The target was a cupin domain-containing protein from Aliarcobacter butzleri, or possibly one domain of it. Its binding site combined a largely hydrophobic group of strand residues with loops bearing aromatic and charged side chains.

The target sequence: MFKNEKIKIEKIVSNGQKSPDNFWYEQEESEYILLLEGFAILQFEDFEVELKKGDCLNIKAFQKHRVKFTSLDEPTIWFAVFY

The starting binder, a 119-residue nanobody: EVQLVESGGGLVQPGGSLRLSCAASGRTFSFSFMGWFRQAPGQEREFVALIQRISDRTDYSDSAKGRFTISRDNAKNTVYLQMNSLKPEDTGVYFCAAMKHVLSAYFYWGQGTQVTVSS

Predicted complex (target, then binder):
């Protein structure tokens, strides 16, 4: 993990986990993500995004989201920058 | 290595109050939030409340808003759920939960504490 006054950088690993039903999350920090391995589906209030290796996404501060799906047969590895 | 231990459950009449506690041990500095879920017999676990580790920001389910208050004591690594105006539909096992990162969607769960609301 890297952190300073302006940004935090983390590697995050999922092993097929997904958010509980009806659980939504929002945070004060914006988050830019890059999917390094695996596959995921992120659900937002009005749309879903499928992410595969090499895909990037910006999650804005206070934007509600949840993890609908992560790959069951390989790890899903995220590179995340919180700003 | 992370352990969450709930306490404070019990039997209470409708309209009553209970205060649940969850003591965390292990690598608590890495949590994004701690919170509470509940499970009635034959149902899935449902979200009740959470509090974020850094900002004190709280979120509540629709059924908890206005009746339940989540808080924490950082010195004790403990999270509390004050439950007021309890109803029979609040009956269930209440689980403490903690999550390191939302994207991992991996929750650490406590063993649960029973809350029964009945006359």

Residues are numbered sequentially along each chain, not by an antibody scheme. Every structure and every effect on binding was a computational prediction, not a measurement.

At the start, the binder's Phe33, Phe37, Phe47, Leu50 and Phe107 gathered around the target's Phe23, while CDR3 reached the target's strands at Glu10, Ile12 and Trp78. Each mutant was built on, and compared with, the best design so far, called the baseline.

The A105F edit in CDR3 was predicted to reduce affinity. The binder's Ala105 had rested against the target's Gln17 and Lys18, and with phenylalanine there the binder could not be placed reliably. The ring may have been too bulky for that spot, and the baseline stood.

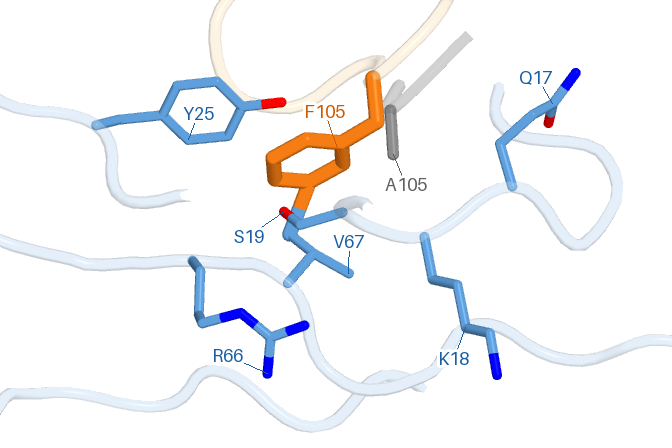
Binder edit A105F near the target's Gln17, Lys18 and Ser19, with the old side chain gray, the new one orange and target residues blue. Each close-up shows one of several predicted models, with close polar atoms joined by dashes; the description keeps to bonds found in a majority of the models.

The paired change F33A/V102H seemed to help predicted binding. In CDR1, Phe33 had touched the target's Phe23 and Tyr25, whereas alanine made no lasting contact. In CDR3, Val102 had met only the target's Tyr25; histidine kept that contact, reached His65 and Phe82, and hydrogen-bonded to Glu31. The binder's Met99 also settled against the target's Tyr25. A ring that can donate a hydrogen bond plausibly suited this aromatic and acidic patch, but neither edit was tested alone. Both entered the baseline.

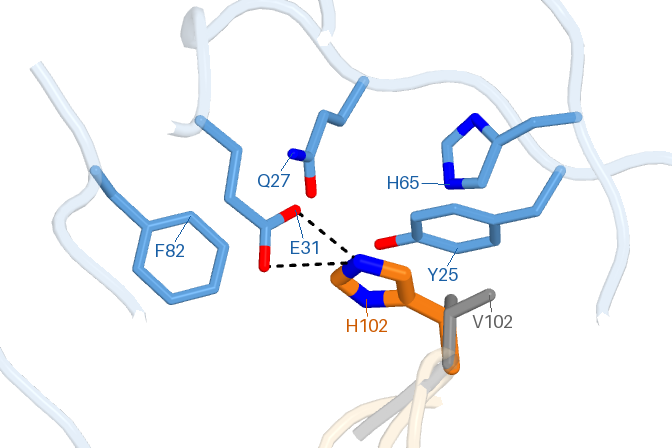
Binder edit V102H with the target's Tyr25, Glu31, His65 and Phe82.

For modelled binding, L103N was very harmful. The binder's Leu103, in CDR3, had lain against the target's Ile12 and Trp78 while its backbone hydrogen-bonded to Ser14. The mutant gave no trustworthy pose and was dropped. Asparagine is close to leucine in size, so its polar amide was the likely problem on this hydrophobic surface.

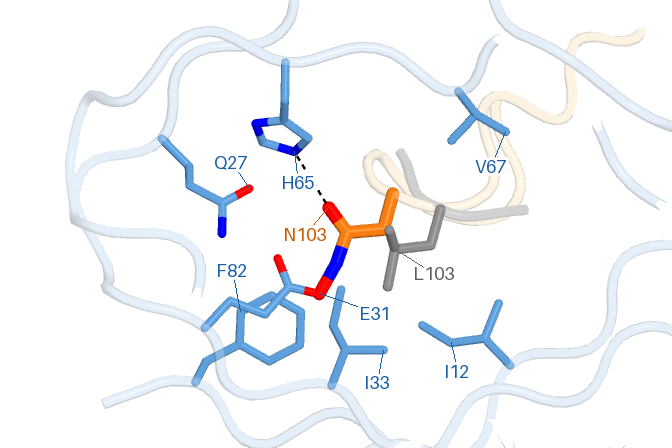
Binder edit L103N with the target's Ile12, Glu31, Ile33 and Val67.

Compared with the baseline, L103I/F107P produced far looser predicted binding. Leu103 had engaged the target's Ile12, Ser14 and Trp78, and Phe107, also in CDR3, had covered the target's Pro20 and Phe23. No dependable complex emerged after the edits. Isoleucine branches nearer the backbone, and proline both removes an aromatic ring and constrains the loop, so either could have been responsible. Neither was kept.

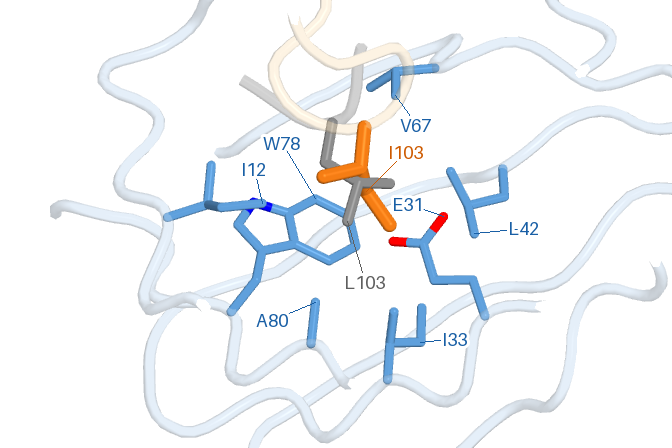
Binder edit L103I with the target's Ile12, Ile33, Leu42 and Trp78.

S104Q on the binder left computed binding about flat. Ser104 in CDR3 had only grazed the target's Ile12, Val13, Ser14 and Gln17. The longer glutamine leaned on Ile12 and hydrogen-bonded to the Val13 backbone, but the binder's Leu103 lost its own contact with Ile12. The exchange may have cancelled out, and serine stayed.

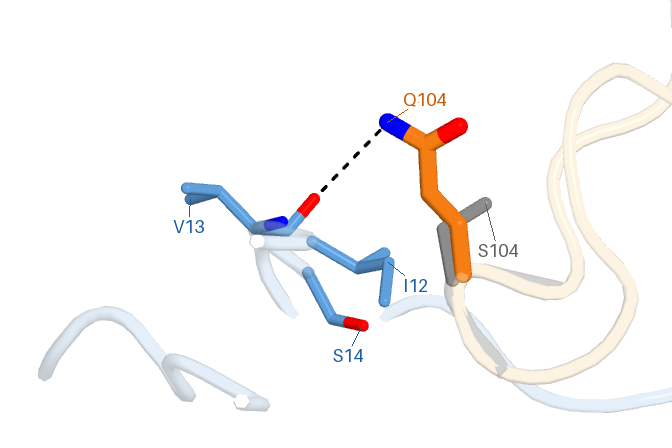
Binder edit S104Q with the target's Ile12, Val13 and Ser14.

For L103E, the computed verdict was a large loss. Where leucine had fitted against the target's Ile12 and Trp78, glutamate left the binder without a convincing placement. Burying a charge among nonpolar side chains is costly, and together with L103N this suggested that the position needed a hydrophobic residue. The baseline kept leucine.

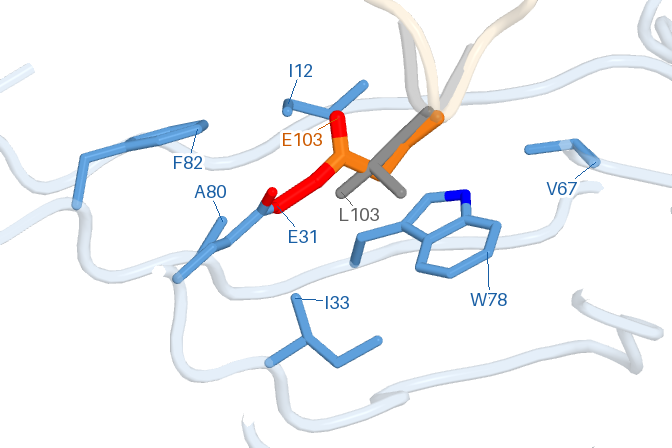
Binder edit L103E with the target's Ile12, Glu31, Ile33 and Trp78.

In the modelled complex, Y106E was an affinity-enhancing change. Tyr106 in CDR3 had lain against the target's Gln17, and glutamate did the same, so the local contact did not explain the gain. Elsewhere, the binder's Phe47 moved from the target's Phe23 to Pro20, and the binder's Gln52 gained contact with the target's Tyr25 and a hydrogen bond to its Trp24 backbone. A close approach of like charges, binder Glu44 and target Asp21, also disappeared. These shifts may have contributed, and Y106E joined the baseline.

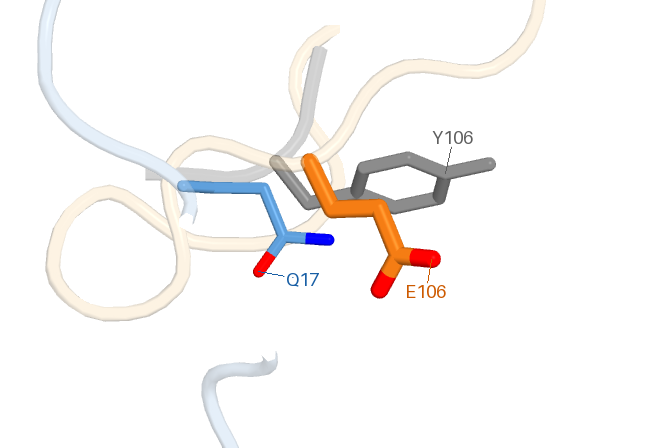
Binder edit Y106E beside the target's Gln17.

The H102P change seemed to hurt predicted binding badly. Histidine had touched the target's Tyr25 and Phe82 and hydrogen-bonded to Glu31; proline retained only Tyr25. The binder's Gln52 and Arg57 also lost their hydrogen bonds to the target's Trp24 backbone. Proline cannot donate a hydrogen bond and restricts the backbone, and both traits probably mattered. His102 remained.

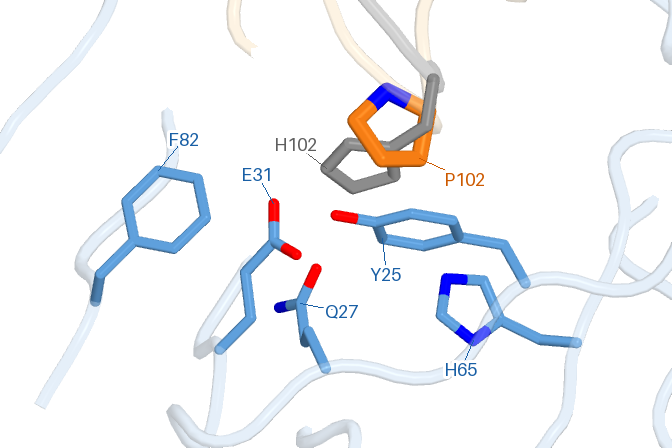
Binder edit H102P with the target's Tyr25, Glu31 and Phe82.

For binding to the target, H101Q was predicted to be harmful. Like His101 in CDR3, glutamine hydrogen-bonded to the target's Glu10 and touched Ile12. The pose shifted, however: the binder's Phe47 went from the target's Pro20 back to Phe23, and the binder's Gln52 let go of the target's Trp24 and Tyr25. Histidine's shape may have helped set the binder's orientation, and it was retained.

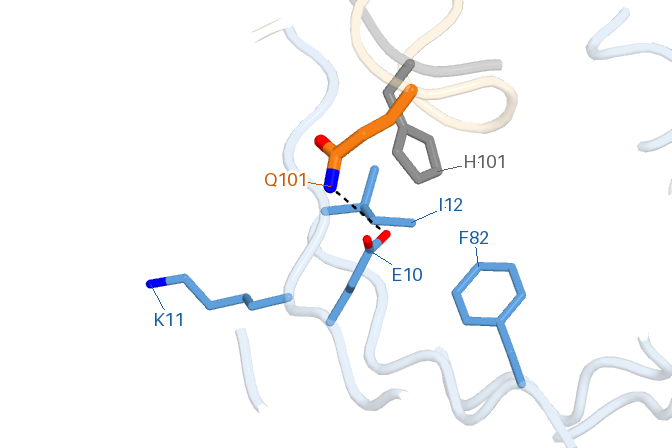
Binder edit H101Q with the target's Glu10, Ile12 and Phe82.

S32N in CDR1 gave looser computed binding than the baseline. Serine had scarcely reached the target's Tyr25, while asparagine both pressed against it and hydrogen-bonded to it. The binder's Gln52 gained a hydrogen bond to the target's Glu26 backbone, and the binder's Arg57 met the target's Lys64. These added contacts did not explain the loss, a reminder that a busier interface need not be better. The edit was discarded.

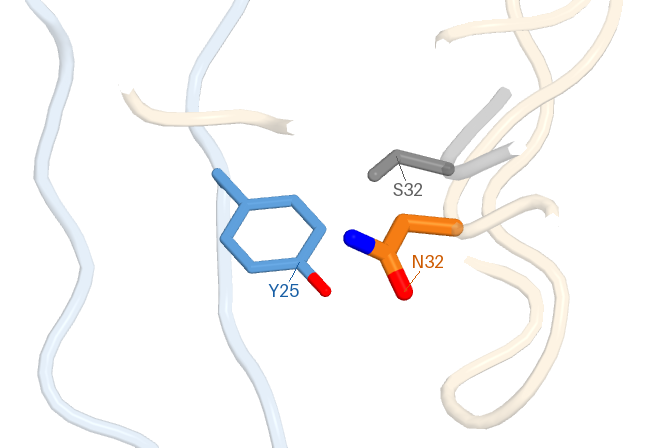
Binder edit S32N beside the target's Tyr25.

With D59E in CDR2, predicted binding went down. Asp59 had nestled against the target's Asn22 and Phe23. Glutamate, one carbon longer, gave up those contacts and lay near the target's Glu26, while the binder's Glu44 again approached the target's Asp21. Lost packing and charge repulsion were plausible causes, and aspartate stayed.

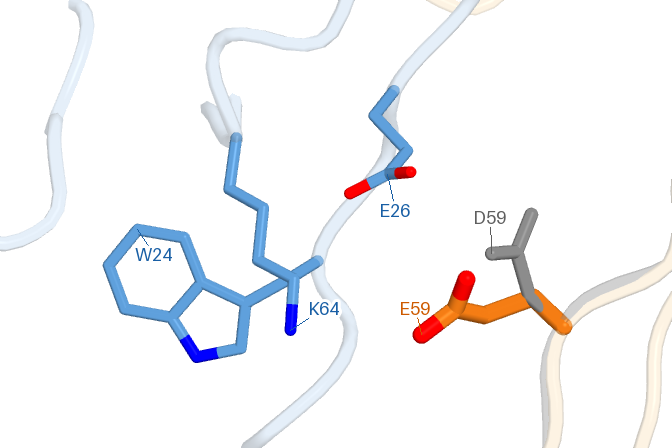
Binder edit D59E, with the old binder laid onto the new pose, near the target's Trp24, Glu26 and Lys64.

For S32D, the computed verdict was a gain. Aspartate turned serine's glancing touch on the target's Tyr25 into steady packing, with no contact changes elsewhere. Asparagine had also reached that ring yet fared worse, so packing alone was not a sufficient reason. The negative charge may have made the difference, although no salt bridge appeared. S32D was carried into the baseline.

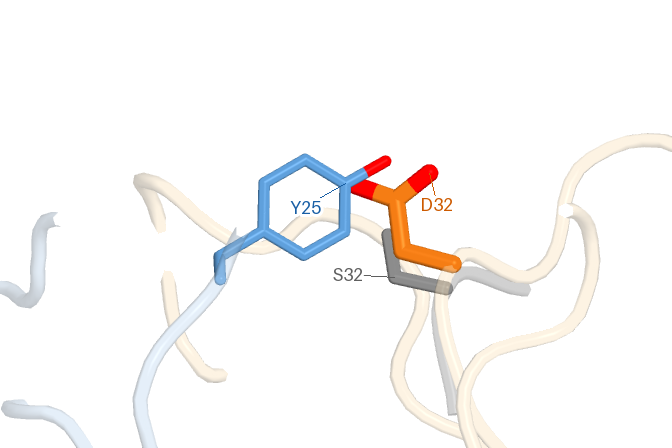
Binder edit S32D beside the target's Tyr25.

The I54S/F107Y mutant was predicted to be roughly affinity-neutral. Position 54 in CDR2 made no stable target contact with either side chain. Tyrosine at binder position 107 only brushed the target's Pro20, where phenylalanine had sat firmly. Meanwhile the binder's His102 gained a hydrogen bond to the target's His65, and the binder's Phe47 lost touch with the target's Asp21. Small changes may have offset each other, and the baseline was unchanged.

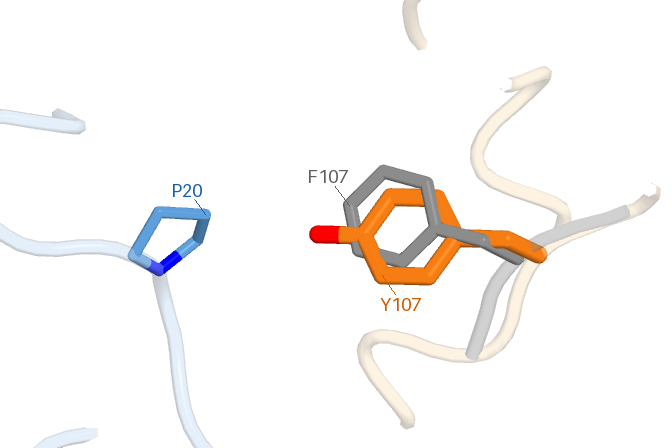
Binder edit F107Y beside the target's Pro20.

The H101F change appeared to hurt modelled binding severely. Phenylalanine contacted the target's Glu10, Ile12 and Phe82, but could not reproduce histidine's hydrogen bond to Glu10. Farther away, the binder's Phe47 left the target's Pro20 and Asp21, and the binder's Arg57 lost its hydrogen bond to the target's Trp24. Covering a carboxylate with a nonpolar ring probably cost more than the extra packing returned. The edit was rejected.

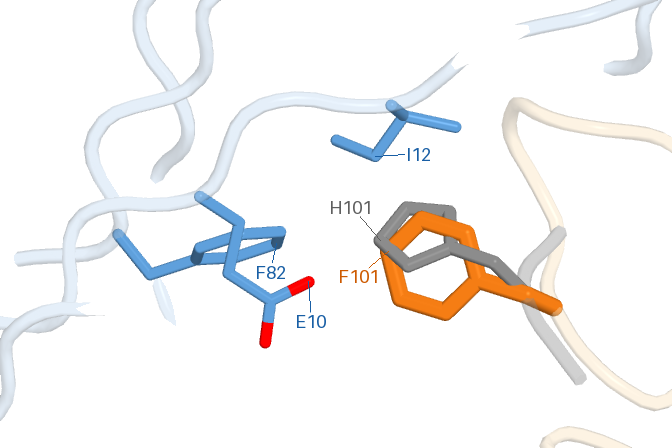
Binder edit H101F with the target's Glu10, Ile12 and Phe82.

On its own, I54S was essentially inconsequential for predicted binding. Neither isoleucine nor serine held a contact with the target, which fitted a position contributing little to the interface. The baseline kept Ile54.

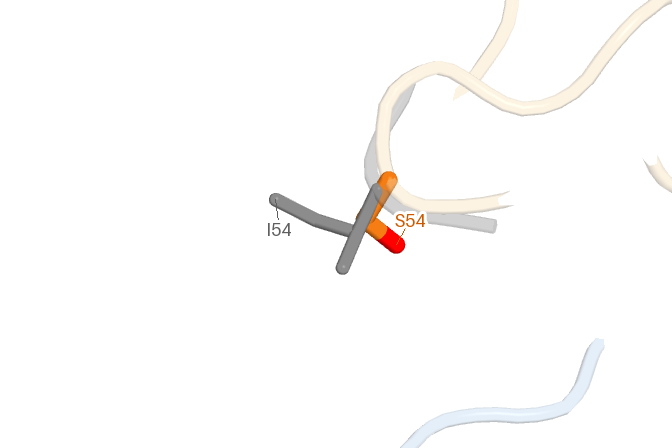
Binder edit I54S, with no target residue near enough to be drawn.

K100Y/H101Q produced looser predicted binding than the baseline. Neither lysine nor tyrosine at CDR3 position 100 engaged the target steadily. The binder's Gln101 kept contact with the target's Ile12 but lacked the hydrogen bond to Glu10, and the binder's Phe47 and Gln52 again changed partners. H101Q was the likelier cause, having hurt alone on an earlier baseline, though K100Y was never isolated. Neither edit was adopted.

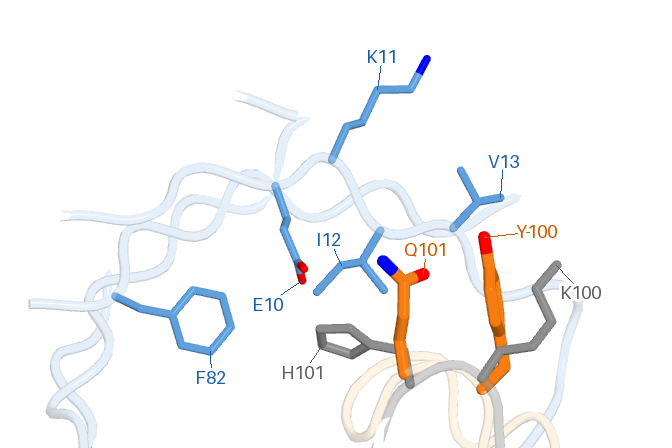
Binder edits K100Y/H101Q with the target's Glu10, Lys11, Ile12 and Phe82.

The best design overall carried S32D/F33A/V102H/Y106E. It was predicted to bind far better than the starting nanobody, with moderate confidence in its modelled interface.

The final sequence: EVQLVESGGGLVQPGGSLRLSCAASGRTFSFDAMGWFRQAPGQEREFVALIQRISDRTDYSDSAKGRFTISRDNAKNTVYLQMNSLKPEDTGVYFCAAMKHHLSAEFYWGQGTQVTVSS

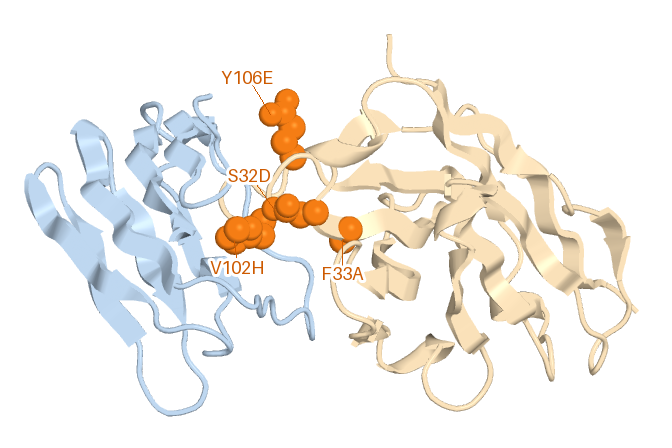
The whole final complex, with the target pale blue, the binder pale orange and the side chains changed by S32D/F33A/V102H/Y106E as orange spheres.

Against this target, the predictions favored a CDR3 that matched the mixed chemistry of the strands. That meant histidine at binder position 101, hydrogen-bonding to the target's Glu10, and histidine at 102, bonding to the target's Glu31 beside Tyr25 and Phe82. It also meant leucine at 103, lying against the target's Ile12, Ile33 and Trp78 with its backbone bonded to Ser14. Small alanine was preferred at binder position 105, and acidic side chains at 32 and 106, next to the target's Tyr25 and Gln17 respectively. The binder's Phe47, Leu50, Gln52, Arg57, Asp59 and Phe107 held the target loop from Pro20 to Glu26, although the first four were never varied.

The predictions argued against polar or charged residues at binder position 103, proline at 102, glutamine or phenylalanine at 101, and a bulky ring at 105. Even close substitutes were disfavored at 32 and 59, where aspartate fared better than asparagine and glutamate respectively.